# Shaping a minibinder against a DNA-packaging protein

Our target was a DNA-packaging protein from Bacillaceae, possibly a single domain of it. The site was a mostly helical surface, where greasy side chains lay among charged and polar ones.

Target sequence: MLDLDRIKGHLRIPHNLEDTEIQDYLDFAKQDVIEAVFDSQDPNLDMPKLEEDKLYQRAVIMLTTYYYENRMAISEVSQHESPFSVTHAIQTLRAHRDRYLCD

We began with an 88-residue minibinder that laid two helices against this surface.

Starting design: PPNLTEKERKKAIFIVRHQLHAAKRMFETMEELIAMVEEEIAEVEAAGDDEELLEELKAELANLRLMRKVFKAQEAYFARELEELLNM

Predicted structure:
Amino acid sequence: MLDLDRIKGHLRIPHNLEDTEIQDYLDFAKQDVIEAVFDSQDPNLDMPKLEEDKLYQRAVIMLTTYYYENRMAISEVSQHESPFSVTHAIQTLRAHRDRYLCD
Amino acid sequence: PPNLTEKERKKAIFIVRHQLHAAKRMFETMEELIAMVEEEIAEVEAAGDDEELLEELKAELANLRLMRKVFKAQEAYFARELEELLNM
Repeated sequence: MLDLDRIKGHLRIPHNLEDTEIQDYLDFAKQDVIEAVFDSQDPNLDMPKLEEDKLYQRAVIMLTTYYYENRMAISEVSQHESPFSVTHAIQTLRAHRDRYLCD
Repeated sequence: PPNLTEKERKKAIFIVRHQLHAAKRMFETMEELIAMVEEEIAEVEAAGDDEELLEELKAELANLRLMRKVFKAQEAYFARELEELLNM
């Protein structure tokens, strides 16, 4: 499971001063990946199965890192689309989205 | 580039330093994810019973390697911009 402690370890952040902000970026990244992969008409998402999927975790790691490391540019300059590596992961997850649906 | 005031130059330096750091971190992230995928490929190859997964992992690996090159190029670009700003 990809949680705050794992993402802080990846970001190499040993202090707790930014925990709220980092958690927000992690939650935002998870939601963005889910919204990109699943349609609003997909009512029965198996969250535990999705959260254990290694490709999903890598997509969330990439997107969270992108948000955190680019937080200055995002807030002051034009918005960027998700990095191409995240787009590829999203497309692969979409191709297999039935694996993460109940029914 | 147009003539910059000292305030504009200092702001540009601050921004470009941040962009350079971010490019370095994304490059390092690609390297970490490449290592993870390479380990998974080795495991799937050893099991020898899921060719579809193996091909998907290899496609992911190729994309990660491409993005590693992209972030390395971004690092070089921002490093050059920073040097130009510092030498104004």

Every structure and effect on binding here was computed, so take them as plausible guesses rather than measurements. A script chose the swaps, and each step was built on the best design so far. Swapped residues always belong to the binder.

## 1. L64→Y

Against the target, the L64→Y variant was predicted to perform on par with the starting design. In the binder's second helix, L64 had only grazed target M62, whereas tyrosine rested against target R58, M62 and S85. Elsewhere, binder M36 reached target R58 and I61, and binder E43 paired with target K54. The extra contact brought no evident benefit, and we kept leucine.

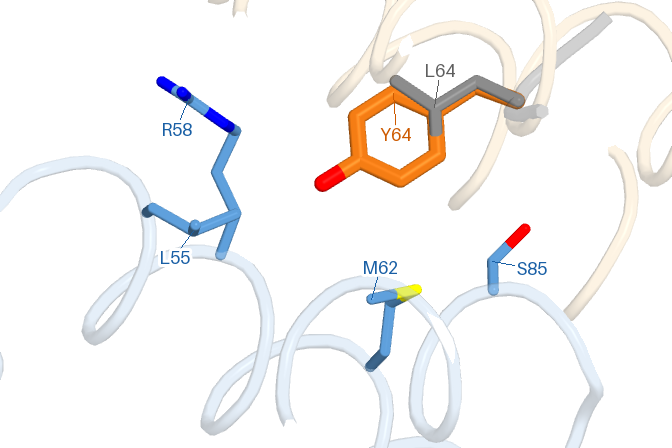
L64→Y, with the old side chain in gray, the new one in orange, and target L55, R58, M62 and S85 in blue. In every panel, a dashed line is a polar contact in that particular model; a bond that most other predictions lack is treated as absent in the text.

## 2. T29→N

When the T29→N variant was set against the starting design, its predicted binding was inferior. T29, in the first helix, had leaned on target H10 and hydrogen-bonded to it. The variant could not be placed reliably, so we had no new contacts to inspect. Perhaps asparagine was too polar for this spot. The swap was dropped.

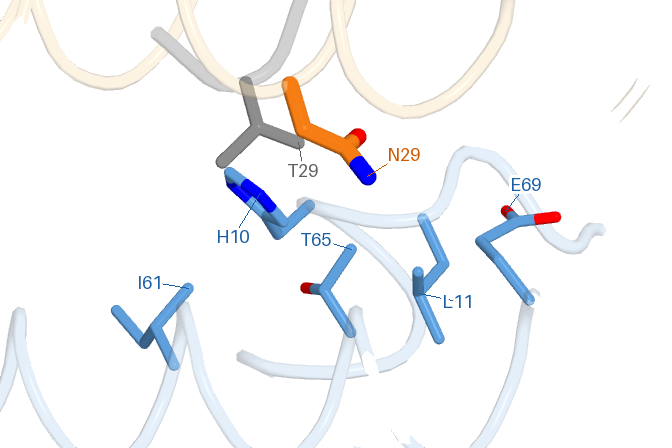
T29→N beside target H10, L11, I61, T65 and E69.

## 3. A59→V, E60→A and N63→D

Consider A59→V, E60→A and N63→D together, all in the second helix. They lowered the predicted affinity. Binder A59 had brushed target H88, N63 had rested on it, and E60 had lain against target L55 and R58, forming a salt bridge with the arginine.

No dependable pose emerged. Alanine could not have kept that bridge, which made it a suspect, but the swaps were not separated and all were discarded.

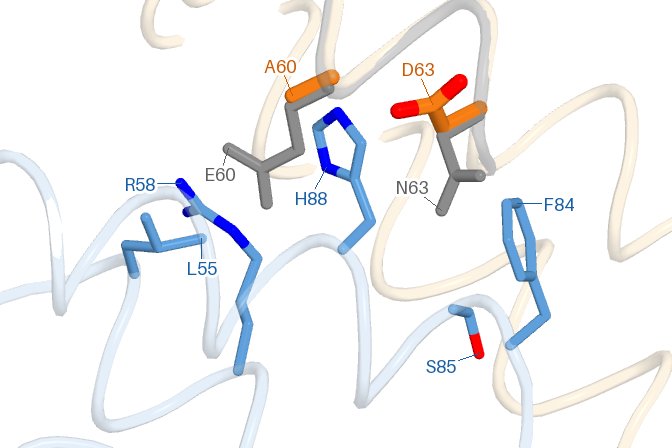
E60→A and N63→D laid onto the earlier pose, near target L55, R58, S85 and H88.

## 4. K11→H, H18→Y and L57→W

The variant with K11→H, H18→Y and L57→W showed a computed loss in affinity. In the first helix, K11 had made no lasting contact and H18 had sat against target M72. In the second, L57 had just reached target R58. The variant's placement was uncertain; the bigger rings may have crowded the interface, but we could not single out a culprit. None was kept.

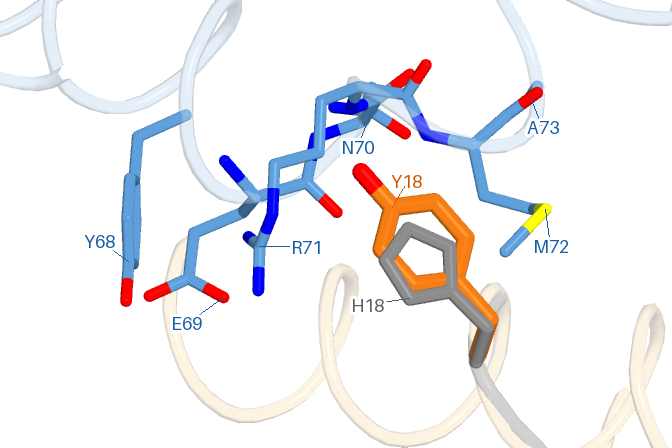
H18→Y superimposed on the earlier pose, with target residues Y68 through A73.

## 5. E40→K

What E40→K did to predicted binding was weaken it. This first-helix glutamate had rested on target K54 and formed a salt bridge with target R58. Although the variant gave no trustworthy pose, the chemistry suggested a reason: lysine would bring a positive charge up to positive neighbours, trading attraction for repulsion. Glutamate stayed.

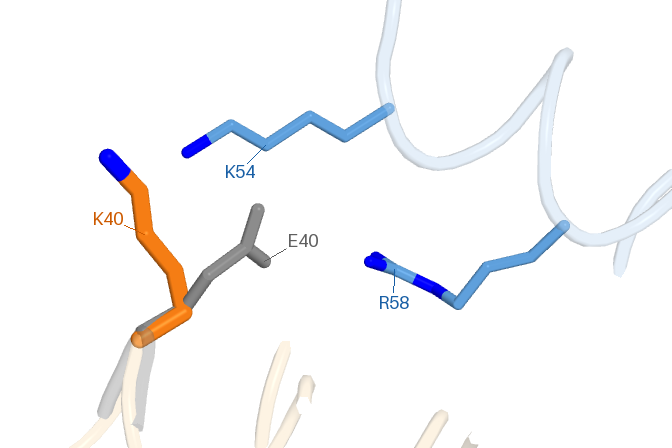
E40→K laid onto the earlier pose, facing target K54 and R58.

## 6. R25→Q, M26→I and E60→R

With R25→Q, M26→I and E60→R, the binder was predicted to perform worse than the starting design. In the first helix, R25 had hydrogen-bonded to the backbone of target H10 and formed a salt bridge with target E69, despite lying near the like-charged target R12. Binder M26 had nestled against target T65 and Y66.

Again there was no reliable pose. Glutamine gave up the charge that paired with target E69, while arginine at 60 would face its own charge on target R58. Either might have hurt, as might the branched isoleucine, and we kept none of them.

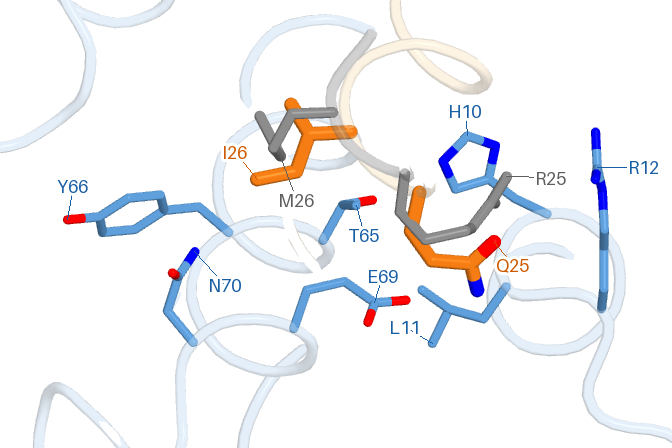
R25→Q and M26→I placed on the earlier pose, near target H10, R12, T65, Y66 and E69.

## 7. M67→A

Set against the starting design, M67→A gave superior predicted binding. The second-helix methionine had pressed on target S85, whereas alanine met target F84. Now look at the neighbours: binder L66 and V70 also settled onto target F84, and binder F71 onto target P83.

The long side chain had probably been holding this end of the helix away from a hydrophobic patch. The variant became the best design so far.

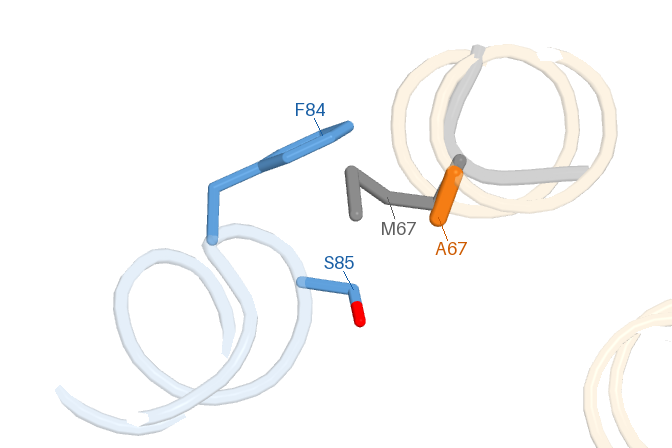
M67→A next to target F84 and S85.

## 8. T29→L

Now consider T29→L. Relative to the best design so far, it raised the predicted affinity greatly. In that design, T29 only skimmed target I61 and T65. Leucine fitted against both and against target M62. Farther away, binder E52 gained a salt bridge with target R99, while binder F14 left target M72.

Position 29 seemed to face a hydrophobic surface that rewarded a longer, nonpolar side chain, which would also account for asparagine's poor showing. We carried L29 forward with A67.

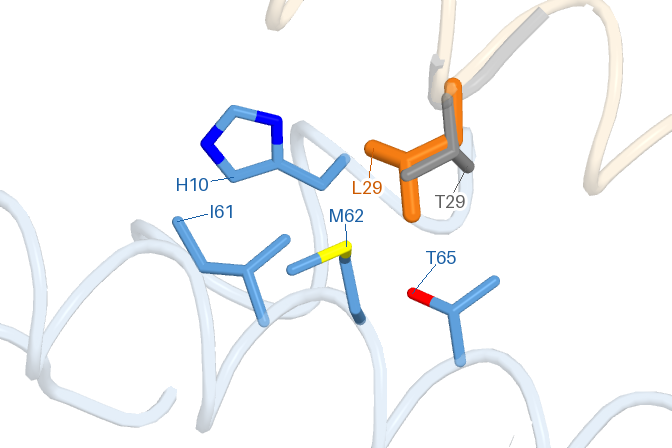
L29 replacing threonine, among target H10, I61, M62 and T65.

## 9. E60→L

The E60→L variant showed a large loss in computed affinity, and could not be positioned with confidence. Leucine might have preserved glutamate's packing against target L55, but not its salt bridge with target R58. This time position 60 changed alone, and the result, consistent with the earlier variants carrying alanine or arginine, suggested that the negative charge mattered. E60 stayed.

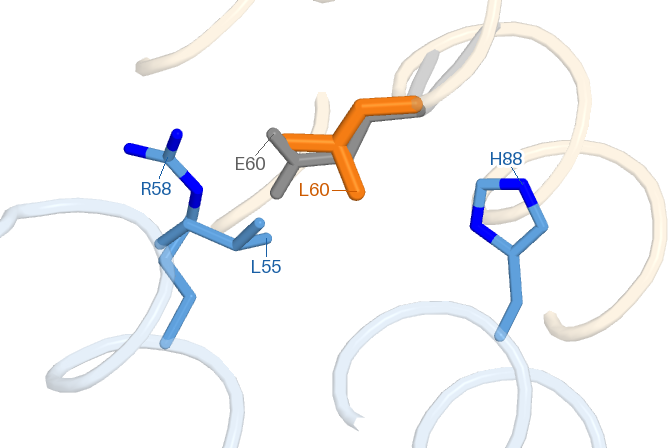
E60→L overlaid on the earlier pose, with target L55, R58 and H88.

## 10. L66→M

L66→M left predicted binding essentially as it was. Both side chains lay against target F84 from the second helix, and binder F14 regained its contact with target M72. The aromatic ring apparently accepted either of these similarly sized, greasy partners. With nothing clearly gained, we retained leucine.

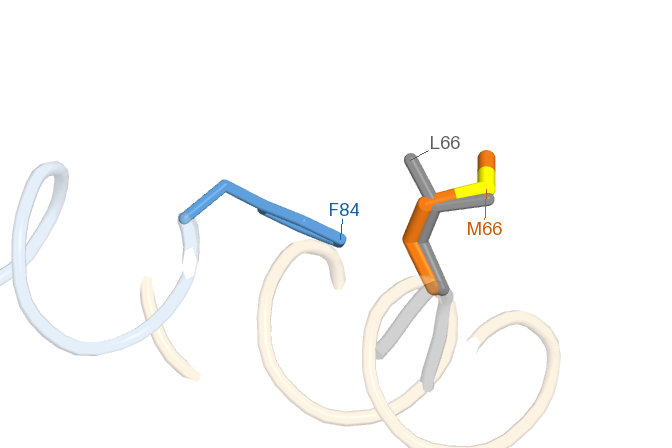
L66→M against target F84.

## 11. L33→T

The L33→T variant was predicted to perform far worse than the best design so far. From the first helix, L33 had covered target R58 and M62; threonine reached only R58. Binder E32 also lost its hydrogen bond to target H10, and binder E40 its packing on target K54.

A short, polar side chain probably left the methionine poorly covered, and threonine's modest taste for helices may have added to the cost. We set it aside.

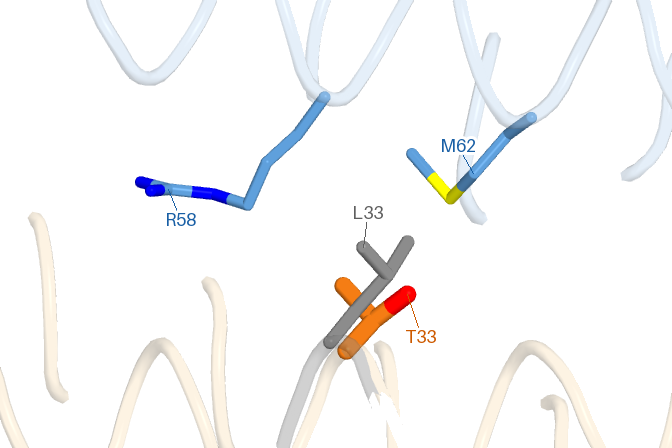
L33→T beside target R58 and M62.

## 12. A67→M

When A67→M was compared with the best design so far, its predicted binding was much inferior. The restored methionine went back to target S85 in place of F84, binder L66 came off target F84, and binder F71 came off target P83. This largely mirrored step 7 and supported the idea that a small residue here let its neighbours approach. Alanine stayed.

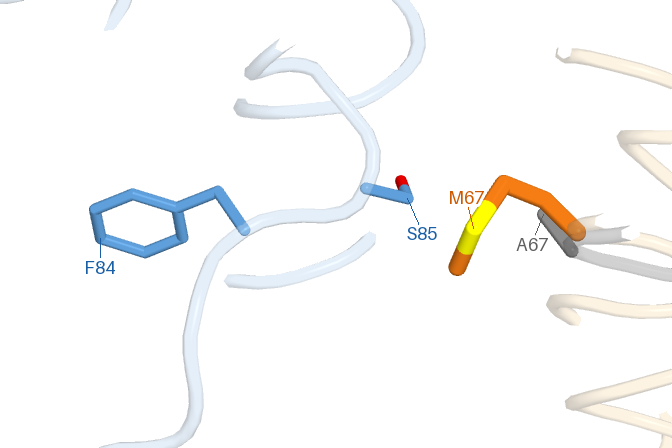
A67→M with target F84 and S85.

## 13. E32→F, L33→F and V44→A

Take E32→F, L33→F and V44→A, all in the first helix. Together they lowered predicted affinity sharply. Binder E32 had made a hydrogen bond to target H10 and a salt bridge with target R12; phenylalanine merely leaned on H10. Binder F33 added target I61 to leucine's contacts, and position 44 had no steady contact either way. Binder E60 also lost its packing against target R58.

The missing polar bonds were a plausible cause, though not an isolated one. We dropped the whole set.

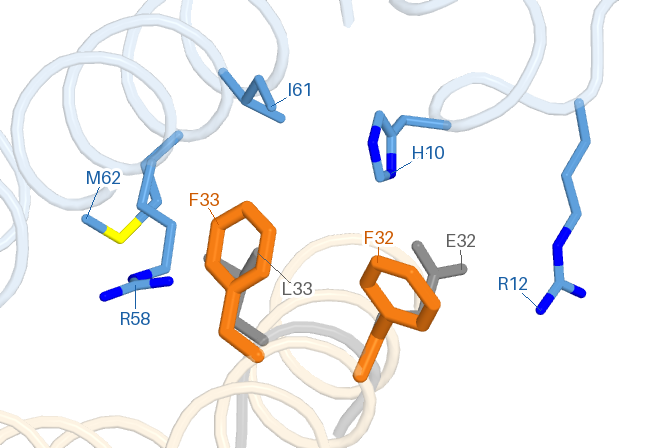
E32→F and L33→F near target H10, R12, R58, I61 and M62.

## 14. A22→Q, E28→L and L57→M

For A22→Q, E28→L and L57→M, the computed result was a large loss in affinity. In the first helix, Q22 kept alanine's contact with target E69 and added hydrogen bonds to its backbone and to target N70. But L28 gave up glutamate's salt bridge with target R12, M57 lost leucine's faint touch on target R58, and binder M26 slipped off target Y66.

New hydrogen bonds were thus no guarantee of progress. Losing a partner for target R12 may have outweighed them, although we could not apportion blame. Nothing was carried forward.

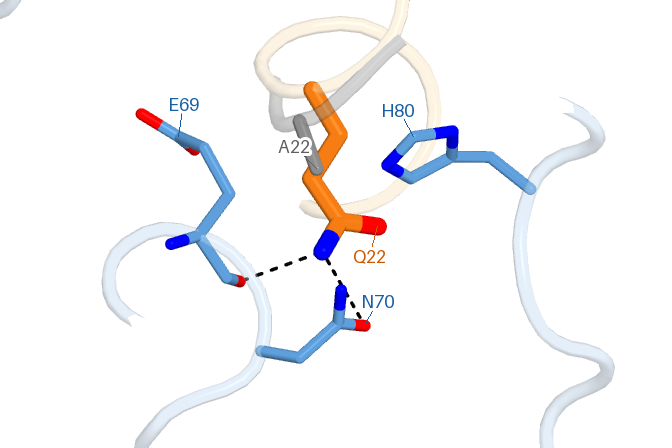
A22→Q beside target E69, N70 and H80.

## 15. L33→F, E56→I and L64→Y

Together, L33→F, E56→I and L64→Y strengthened predicted binding. Binder F33 again added target I61 to R58 and M62, and Y64 lay against target R58 and M62, where leucine had made only glancing contacts. In the second helix, E56 had hydrogen-bonded to target H96 and paired with target R99. Isoleucine instead packed against both and against target L55.

Other residues took up the polar work: binder D50, in a loop, formed a salt bridge with target R99, and binder E52 hydrogen-bonded to target H96. Binder F14 returned to target M72. Meanwhile, binder R25 lost its bridge to target E69, and binder M26 and E60 lost packing on target Y66 and R58, respectively.

Broader hydrophobic coverage may have explained the gain, but no single swap could claim it: Y64 had been neutral in step 1, and F33 had appeared in a losing set. All three entered the best design so far.

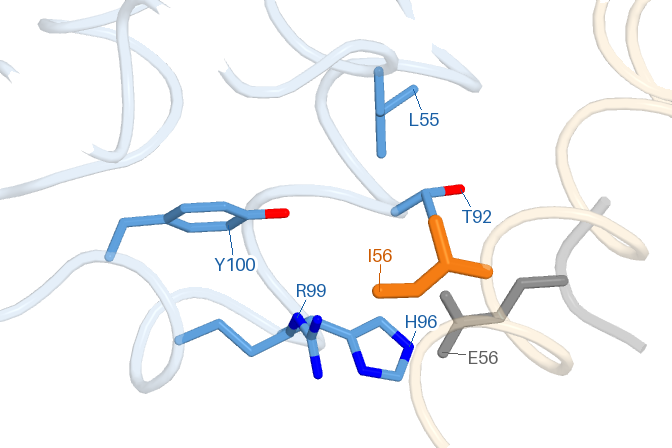
E56→I among target L55, T92, H96, R99 and Y100.

## 16. A67→Y

The A67→Y variant was predicted to perform worse than the best design so far. Alanine by now only brushed target S85, while tyrosine pressed on target F84, S85 and H88. Yet binder N63 lost contact with target S85, and binder L66 with target F84. As with methionine, bulk here seemed to gain contacts at the neighbours' expense. We kept alanine.

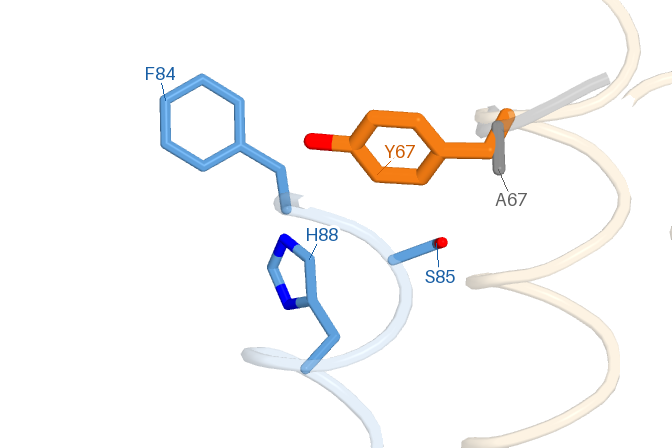
A67→Y against target F84, S85 and H88.

## 17. V70→I

Compared with the best design so far, V70→I was indistinguishable in predicted binding. In this design, neither valine nor isoleucine at this second-helix position touched the target consistently, so the extra carbon presumably had little to act on. Valine stayed.

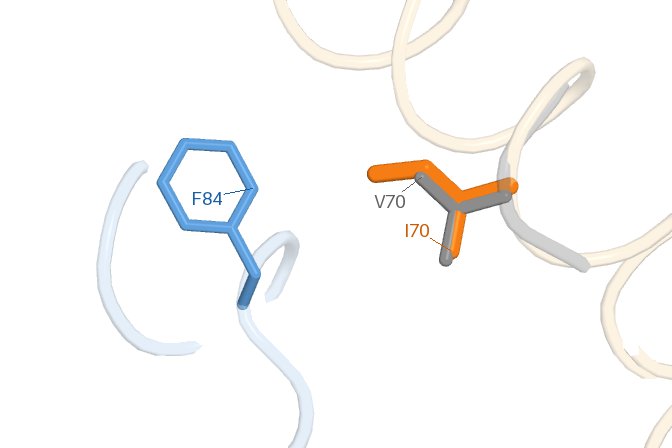
V70→I near target F84.

## What this target wanted

The best design overall came from step 15 and carried T29→L, L33→F, E56→I, L64→Y and M67→A. Its interface was modelled with confidence, and its predicted binding was far better than at the start.

Final design: PPNLTEKERKKAIFIVRHQLHAAKRMFELMEEFIAMVEEEIAEVEAAGDDEELLEILKAELANYRLARKVFKAQEAYFARELEELLNM

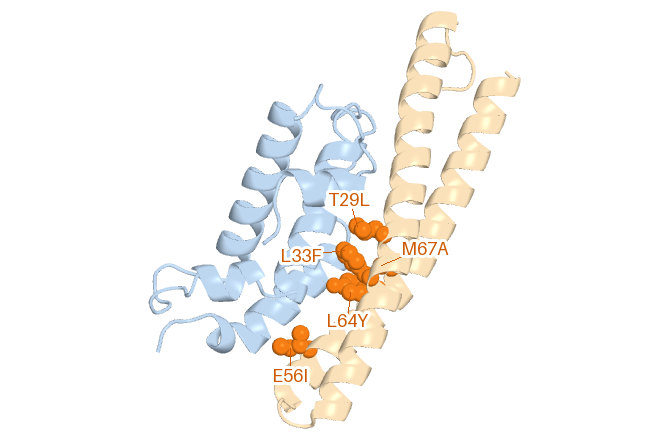
The final complex, with the target in pale blue, the binder in pale orange, and side chains that differ from the start as orange spheres.

The predictions favored a hydrophobic centre over target I61 and M62, covered by binder L29 and F33, with M26, M30 and Y64 also meeting the methionine. Leucine at 29 had the clearest support, while F33, I56 and Y64 helped only as a tested group.

Around that centre, they favored acidic partners for the target's positive charges, above all binder E40 and E60 facing target K54 and R58. Less directly, they supported binder E28 and E32 beside target R12. Binder I56 fitted near target L55, with binder D50 and E52 answering target R99. At position 67 they favored alanine, apparently leaving room for binder L66 and F71 to reach target F84 and P83.

What they disfavored was a small polar residue at 29 or 33, a positive charge at 40, loss of the acid at 60, and bulk at 67, however many contacts that bulk made for itself.